The binder covers a mostly helical, largely nonpolar patch with a few acidic residues on its target, an Hpt domain-containing protein.

Target sequence: MRRLFARLLQRPRVSGQAQAPRGAAAHTATAHAQPRIEVGSTLHTMAELDPVAAAAFADAFAVEIEQSIATCALGDAATPQAKALEQIHALKNTISLTGSQPLLKACDQLRGDVGRHVPGDTLAHRFTAIATAAGLLVRHYRRMLPPDDTSPHV

Starting binder, a 76-residue minibinder: SSERREKLREILVKILRFSPKFPERPYRAFIEKFLESIDSEDFDEEEYIKKVDKFLTKLENKIGKEALEEYRELIQ

The predicted pose of the binder on its target:
């Protein structure tokens, strides 16, 4: 088991400091409120229950968010509307773990944009901005948790 | 106490094995850390059981009630 973690730590995704770009969705979603991990949320509860396990969750969660961005199909004209809604729903379920009301509201607005036939390029941009803002939030949460097993040779 | 640790270990392993929708990497990583924590020198069994139960209850919407019910029958 320790070898598996050591190989993960050698990935090019070393902790992305606070200088990771703030997503446009955080800017957009905060026309007037900053996203945060809410008390009572799943992520907040995990940190209270077992901070070490919460750190492992946060690392995997950040990877999951990056994969959502990489597999976003909203910009492809061939993508059926049902597929677009499915991807937005999955993103909202992921973001719900943070309890962030601004990001959840942004997901609902994006779902409405599909119904209003907003162009795919705009949908994909907005999806990516929301997911990027969630990623930054999760990385901030991770930074407040115990460091991983930090052997330099792994 | 040693038997309860092994029972708790078995239950968490079963959750990982019996929940096809659970292999989402974040939840797997969390459960694996719970498994590592069970061997901690400062292990408090009663607090650990409370934490595991509270956590798995929050997962009900992710892993379905069937898996959670099977798990809870094992720890009764």
């Amino acid at each position: 088991m320790r070898r598996l973690f050591a190989r993960l730590l050698q990935r090019p995704r070393v902790s992305g400091q606070a200088q990771a770009p703030r997503g446009a969705a955080a800017h957009t979603a905060t026309a007037h409120a900053q996203p945060r991990i809410e008390v009572g949320s799943t992520l907040h509860t995990m940190a209270e229950l077992d901070p070490v396990a919460a750190a492992a969750f946060a690392d995997a969660f950040a990877v999951e968010i990056e994969q959502s961005i990489a597999t976003c199909a909203l910009g492809d004209a061939a993508t059926p509307q049902a597929k677009a809604l499915e991807q937005i729903h999955a993103l909202k379920n992921t973001i719900s773990l943070t309890g962030s009301q601004p990001l959840l509201k942004a997901c609902d607005q994006l779902r409405g944009d599909v119904g209003r036939h907003v162009p795919g390029d705009t949908l994909a941009h907005r999806f990516t901005a929301i997911a990027t803002a969630a990623g930054l939030l999760v990385r901030h949460y991770r930074r407040m948790l115990p460091p991983d097993d930090t052997s330099p040779h792994v | 106490s040693s038997e309860r640790r092994e029972k708790l270990r078995e239950i968490l392993v079963k959750i990982l094995r019996f929940s096809p929708k659970f292999p989402e990497r974040p939840y797997r990583a969390f459960i694996e850390k719970f498994l590592e924590s069970i061997d901690s020198e400062d292990f408090d069994e009663e607090e650990y059981i409370k934490k595991v139960d509270k956590f798995l209850t929050k997962l009900e919407n992710k892993i379905g009630k069937e898996a959670l019910e099977e798990y809870r029958e094992l720890i009764q």

All structures and binding outcomes here are computed, not measured. Each step mutates the reference, meaning the best design so far. At first this is the starting binder, which has no reliably modelled position on the target.

Step 1 makes R25F, K33Q and E36M in binder helix 2, where the original residues have no dependable contacts. Is this variant expected to be a stronger binder than the reference, or a weaker one?

Prediction: A weaker one. The binder still finds no definite position, so contacts cannot explain the result or single out a mutation.

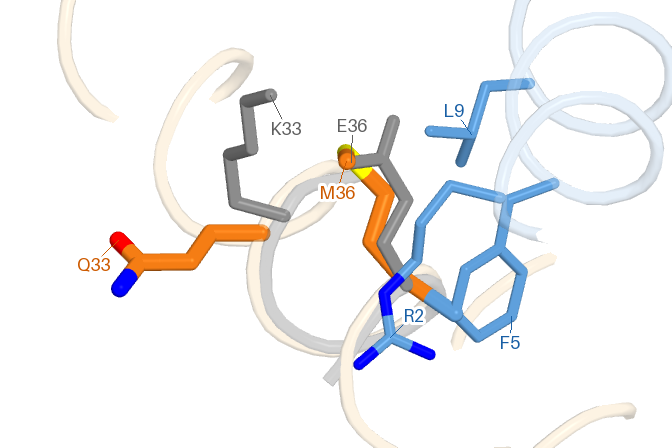
K33Q and E36M near target R2, F5 and L9, with the old binder overlaid on the new pose, old side chains gray, new ones orange and target residues blue. Each close-up shows one of several predicted models, with close polar atoms joined by dashes; the discussion ignores those that don't recur across predictions.

Step 2 makes K33Q alone, again replacing a lysine with no known partners. True or false: this variant is predicted to outperform the reference.

Prediction: False, the two roughly tie. Q33 rests against target V52 and A53, but the reference stays. The decline in step 1 therefore probably involves the other two mutations.

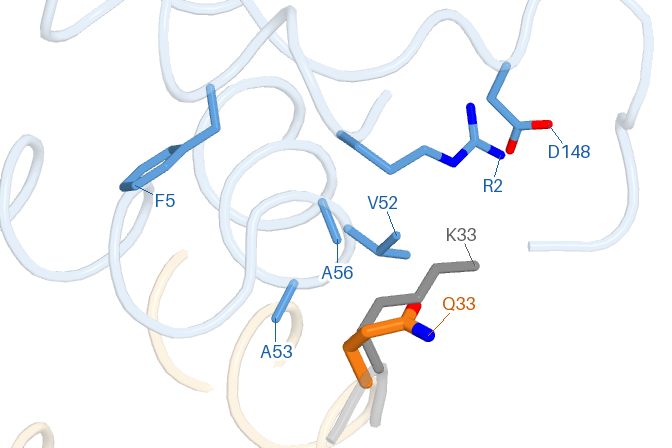
K33Q with target residues including V52, A53 and A56.

Step 3 makes Y27F in binder helix 2, removing the hydroxyl from a tyrosine with no established contacts. Which is modelled to bind more tightly, the variant or the reference?

Prediction: The Y27F variant, by far. The binder now has a credible position, with F27 grazing target F57. So light a contact hardly explains the gain, but a plain ring may suit this nonpolar area better than a hydroxyl that needs a partner. Y27F is carried forward.

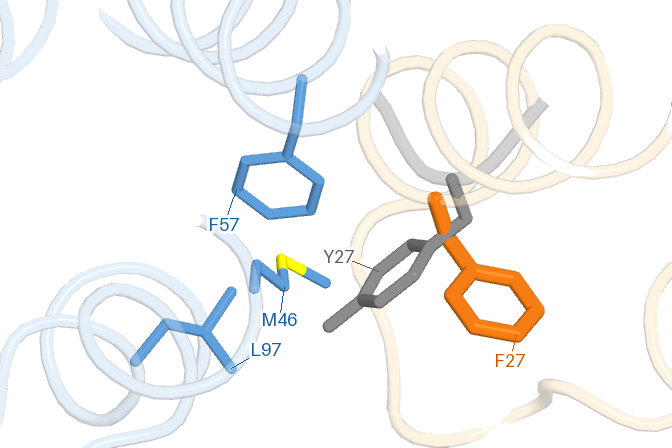
Y27F with target M46, F57 and L97.

Step 4 makes R25Y in binder helix 2. In the new reference, R25 forms a salt bridge with target E64 and a hydrogen bond with target Q67. With this as the only difference, would predicted binding remain the same?

Prediction: No, it would fall sharply. The binder's placement becomes uncertain. Tyrosine has no positive charge to offer target E64, which suggests that the salt bridge helps position the binder.

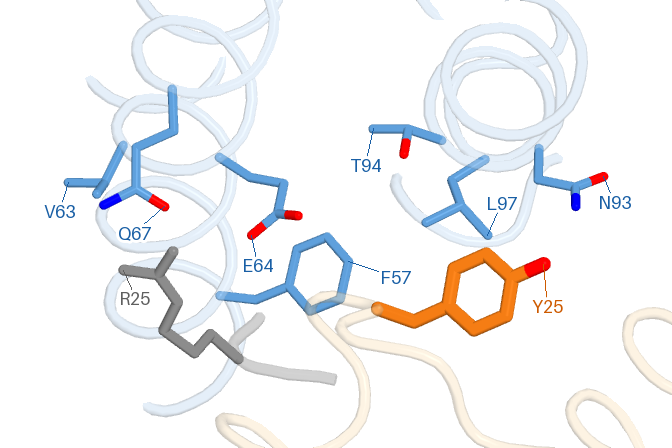
R25Y overlaid on the reference pose, with target residues including E64 and Q67.

Step 5 makes P23Q in the binder loop before helix 2, where the proline lies against target T94 and L97. Is this predicted to strengthen or weaken binding?

Prediction: To weaken it. Q23 still touches target L97 and hydrogen-bonds to the backbone of target N93. Binder F22 gains contact with target A90, while binder L59 leaves target T42. The new bond apparently fails to make up for the altered packing.

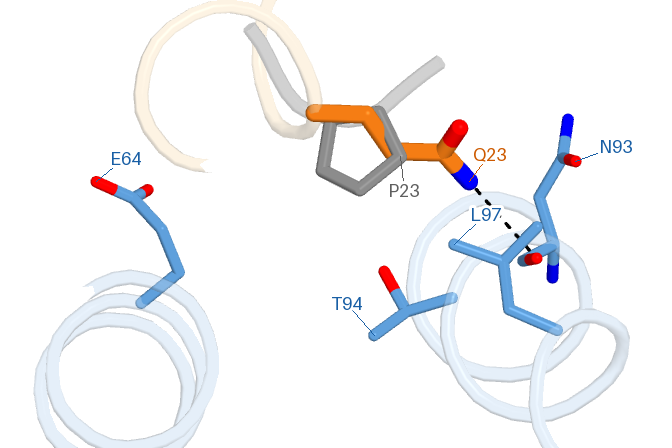
P23Q with target E64, N93, T94 and L97.

Step 6 makes K51I in binder helix 3. The lysine leans on target L49 and hydrogen-bonds to its backbone. Should the variant be modelled as a stronger binder or a weaker one?

Prediction: A much weaker one, with no dependable placement. Isoleucine may seem a natural neighbor for leucine, but its side chain cannot donate the hydrogen bond, a plausible cause of the loss.

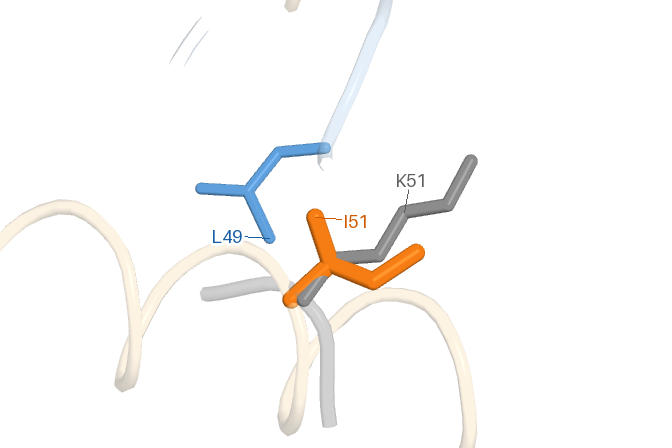
K51I beside target L49.

Step 7 makes K51Q, replacing the same lysine at target L49 with a polar, neutral residue. True or false: this variant is expected to outperform the reference.

Prediction: False, it falls far behind, and its position is again uncertain. Glutamine can donate hydrogen bonds, so that ability alone seems insufficient. Both replacements lack lysine's reach and charge, and either could matter.

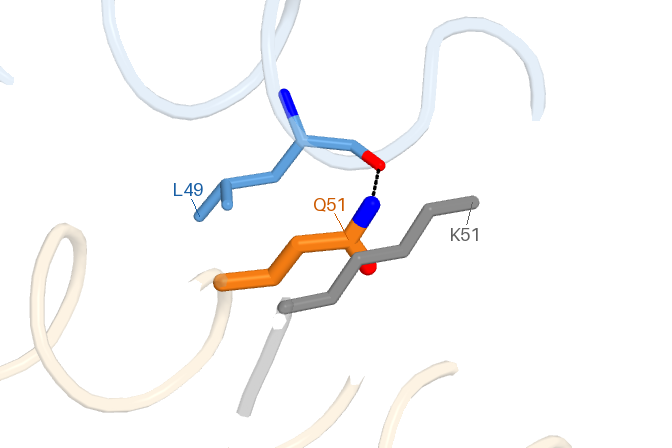
K51Q beside target L49.

Step 8 makes P26V, F27P and A29W in binder helix 2. P26 nestles against target F57, A60, F61 and E64, F27 brushes target F57, and A29 meets target A56. Which is predicted to bind more tightly, variant or reference?

Prediction: The reference, by a wide margin. The variant has no convincing fit. Moving the proline could distort the helix, and tryptophan could crowd target A56, but the effects cannot be separated.

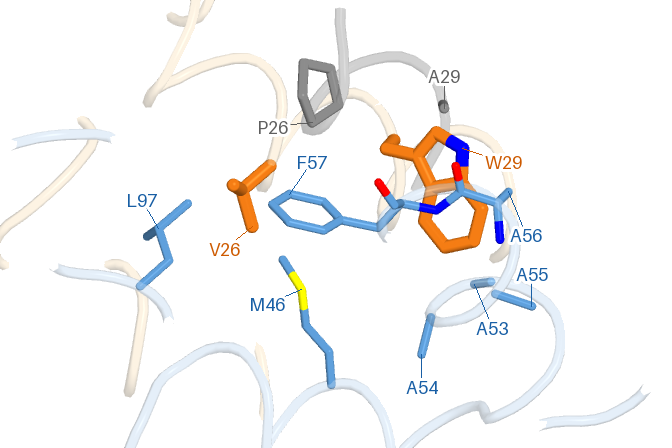
P26V and A29W overlaid on the reference pose, with target residues including A56 and F57.

Step 9 makes F30S in binder helix 2, where the ring contacts target M46, A53, A54 and F57. With only this change, would computed binding stay the same?

Prediction: No, it would drop steeply. The model can no longer place the binder reliably. Small, polar serine probably leaves bare a hydrophobic surface that the ring covers.

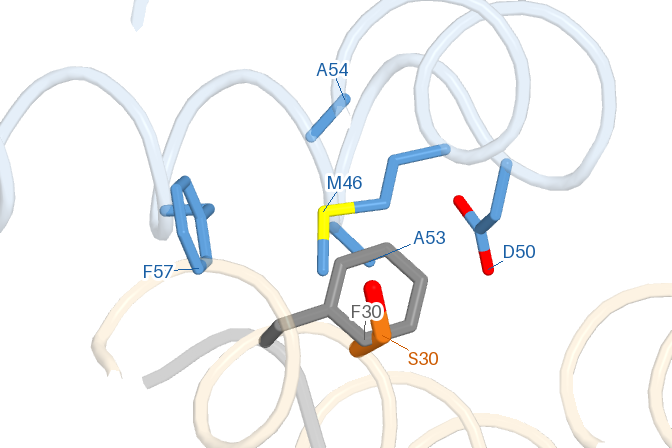
F30S overlaid on the reference pose, with target M46, D50, A53, A54 and F57.

Step 10 makes F22P and P23F in the binder loop and K58H in helix 3. F22 touches target L97, and P23 touches target T94 and L97. K58 lies against target G40 and T45 and hydrogen-bonds to the G40 backbone. Is the combination predicted to strengthen or weaken binding?

Prediction: Neither; it stays about the same. P22 only skims target E64, while F23 spreads across target F61, N93, T94 and L97. H58 keeps the hydrogen bond and the T45 contact. Gains and losses may cancel, and the reference stays.

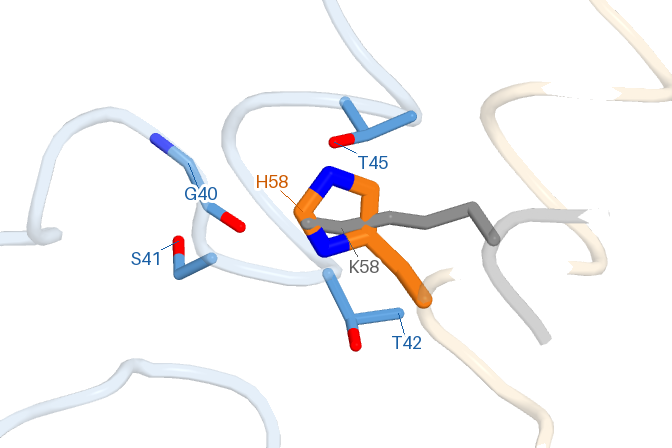
K58H with target G40, S41, T42 and T45.

Step 11 makes K58I in binder helix 3, replacing the lysine that bonds to target G40 and touches target T45. Is the variant expected to be a stronger binder or a weaker one?

Prediction: A much stronger one. I58 keeps only the contact with target T45. The binder shifts, its F55 leaving target M46 and its L59 leaving target T42. These losses do not explain the gain, though a compact nonpolar side chain may seat better against threonine's methyl group. K58I joins Y27F in the reference.

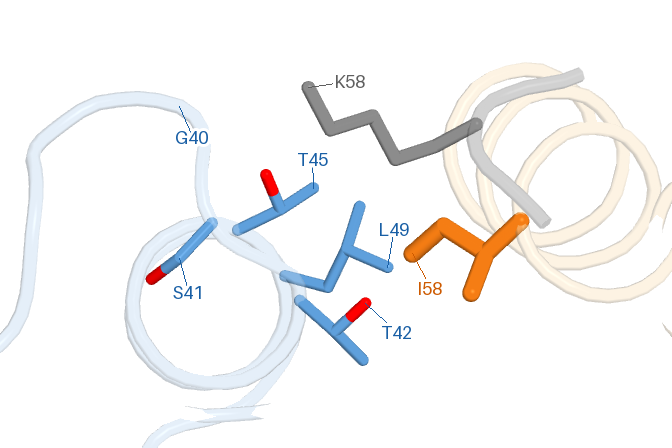
K58I with target residues including G40, T42 and T45.

Step 12 makes F30Y and S37A in binder helix 2 and K51I in helix 3. F30 now contacts target M46, L49, A53, A54 and F57, S37 just reaches target D50, and K51 still touches and bonds to target L49. True or false: the variant is predicted to outperform the reference.

Prediction: False, it does far worse and has no settled position. K51I alone has a similar effect in step 6 and could suffice here, so the other two mutations cannot be judged.

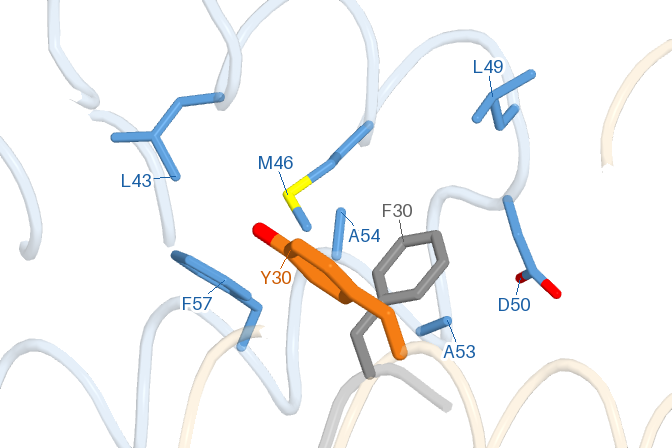
F30Y overlaid on the reference pose, with target residues including M46, L49, A53 and F57.

Step 13 makes E24R, reversing the charge of a binder loop residue with no consistent target contact. Which is modelled to bind more tightly, variant or reference?

Prediction: The reference. R24 finds no regular partner either, and binder F30 loses touch with target L49. The effect is presumably indirect, perhaps through the shape of the loop.

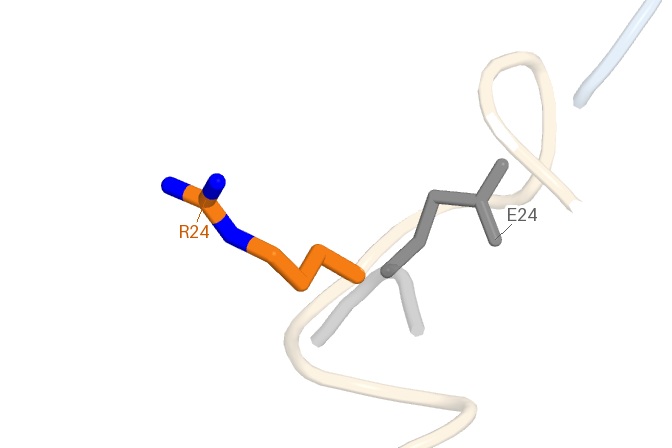
E24R, with no target residue near enough to draw.

Step 14 makes K33A in binder helix 2, E41K in the following loop and F55L in helix 3. K33 lies against target A53 and A56, E41 has no lasting target contact, and F55 rests on target L49. With these three changes, would predicted binding remain the same?

Prediction: No, it would increase. The binder shifts, with A33 touching target A53, L55 grazing target L49 and K41 making no regular contact. Smaller side chains may let the helices settle more comfortably, but no single mutation can be credited. All three are carried forward.

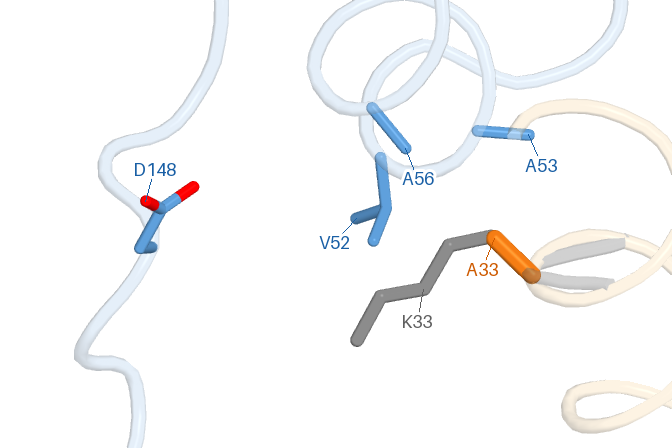
K33A with target V52, A53, A56 and D148.

Step 15 makes E24R on this updated reference, where the binder's loop glutamate still has no consistent target partner. Is it predicted to strengthen or weaken binding here?

Prediction: To weaken it greatly. R24 again makes no stable contact. Binder P23 gains contacts with target T94 and L97, and binder K54 forms a salt bridge with target E48, none of which explains the decline.

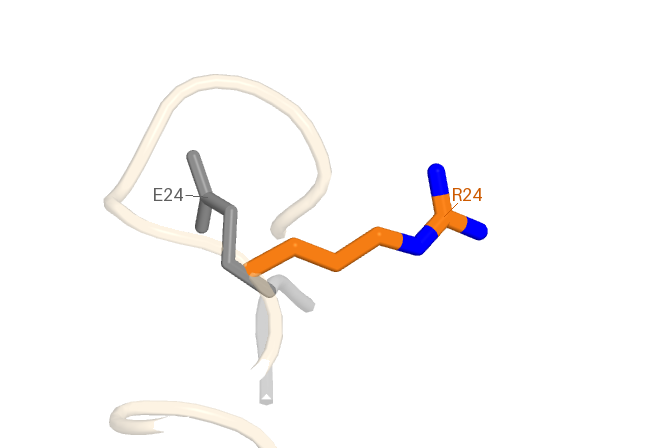
E24R, with no target residue within drawing range.

Step 16 makes K54Y in binder helix 3, where the lysine lies along target T45 and L49. Is the variant expected to be a stronger binder or a weaker one?

Prediction: A much weaker one. Y54 touches the same residues, but the binder shifts. Binder F34 gains target A53 and binder K51 pairs with target D50, while binder F30 loses target L49 and binder I58 loses target T45. The rigid ring probably displaces better packing that flexible lysine allows.

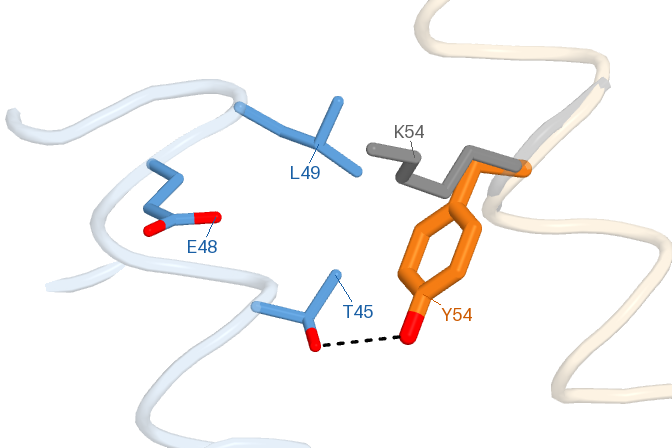
K54Y with target T45, E48 and L49.

The best design overall comes from step 14 and carries Y27F, K33A, E41K, F55L and K58I. Its interface is modelled with confidence, and it is predicted to bind far better than the start.

Final sequence: SSERREKLREILVKILRFSPKFPERPFRAFIEAFLESIDSKDFDEEEYIKKVDKLLTILENKIGKEALEEYRELIQ

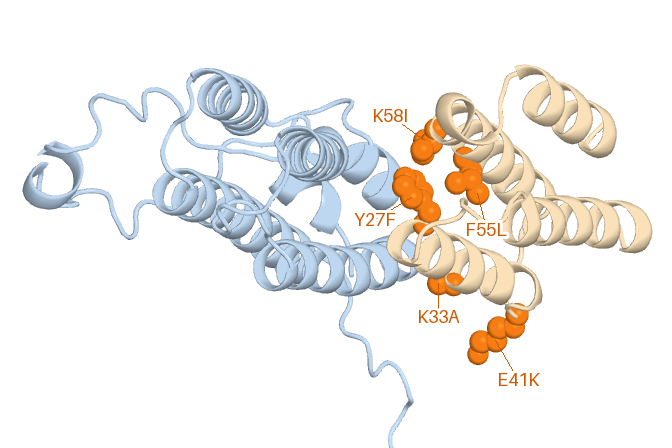
The final complex, with the target pale blue, the binder pale orange and the mutated side chains as orange spheres.

The predictions favor a nonpolar face on binder helix 2, centered on two phenylalanines. In the best design, F27 contacts target M46, F57 and L97, and F30 covers target M46, L49, A53, A54 and F57. Around them, binder P26 meets target F57, A60, F61 and E64, and binder F34 meets target L49 and D50. Binder alanines 29 and 33 fit against target A56 and A53, though neither is tested alone.

On binder helix 3, they favor nonpolar isoleucine at 58 against target T45, and long, flexible lysines at 51 and 54 beside target L49. Near the start of helix 2, they favor keeping R25, which pairs with target E64 in an earlier reference, and E24, despite its lack of direct contacts.

The binder changes to avoid, by these predictions, are a ring hydroxyl at 27, serine at 30, isoleucine or glutamine at 51, tyrosine at 25 or 54, glutamine at 23 and arginine at 24.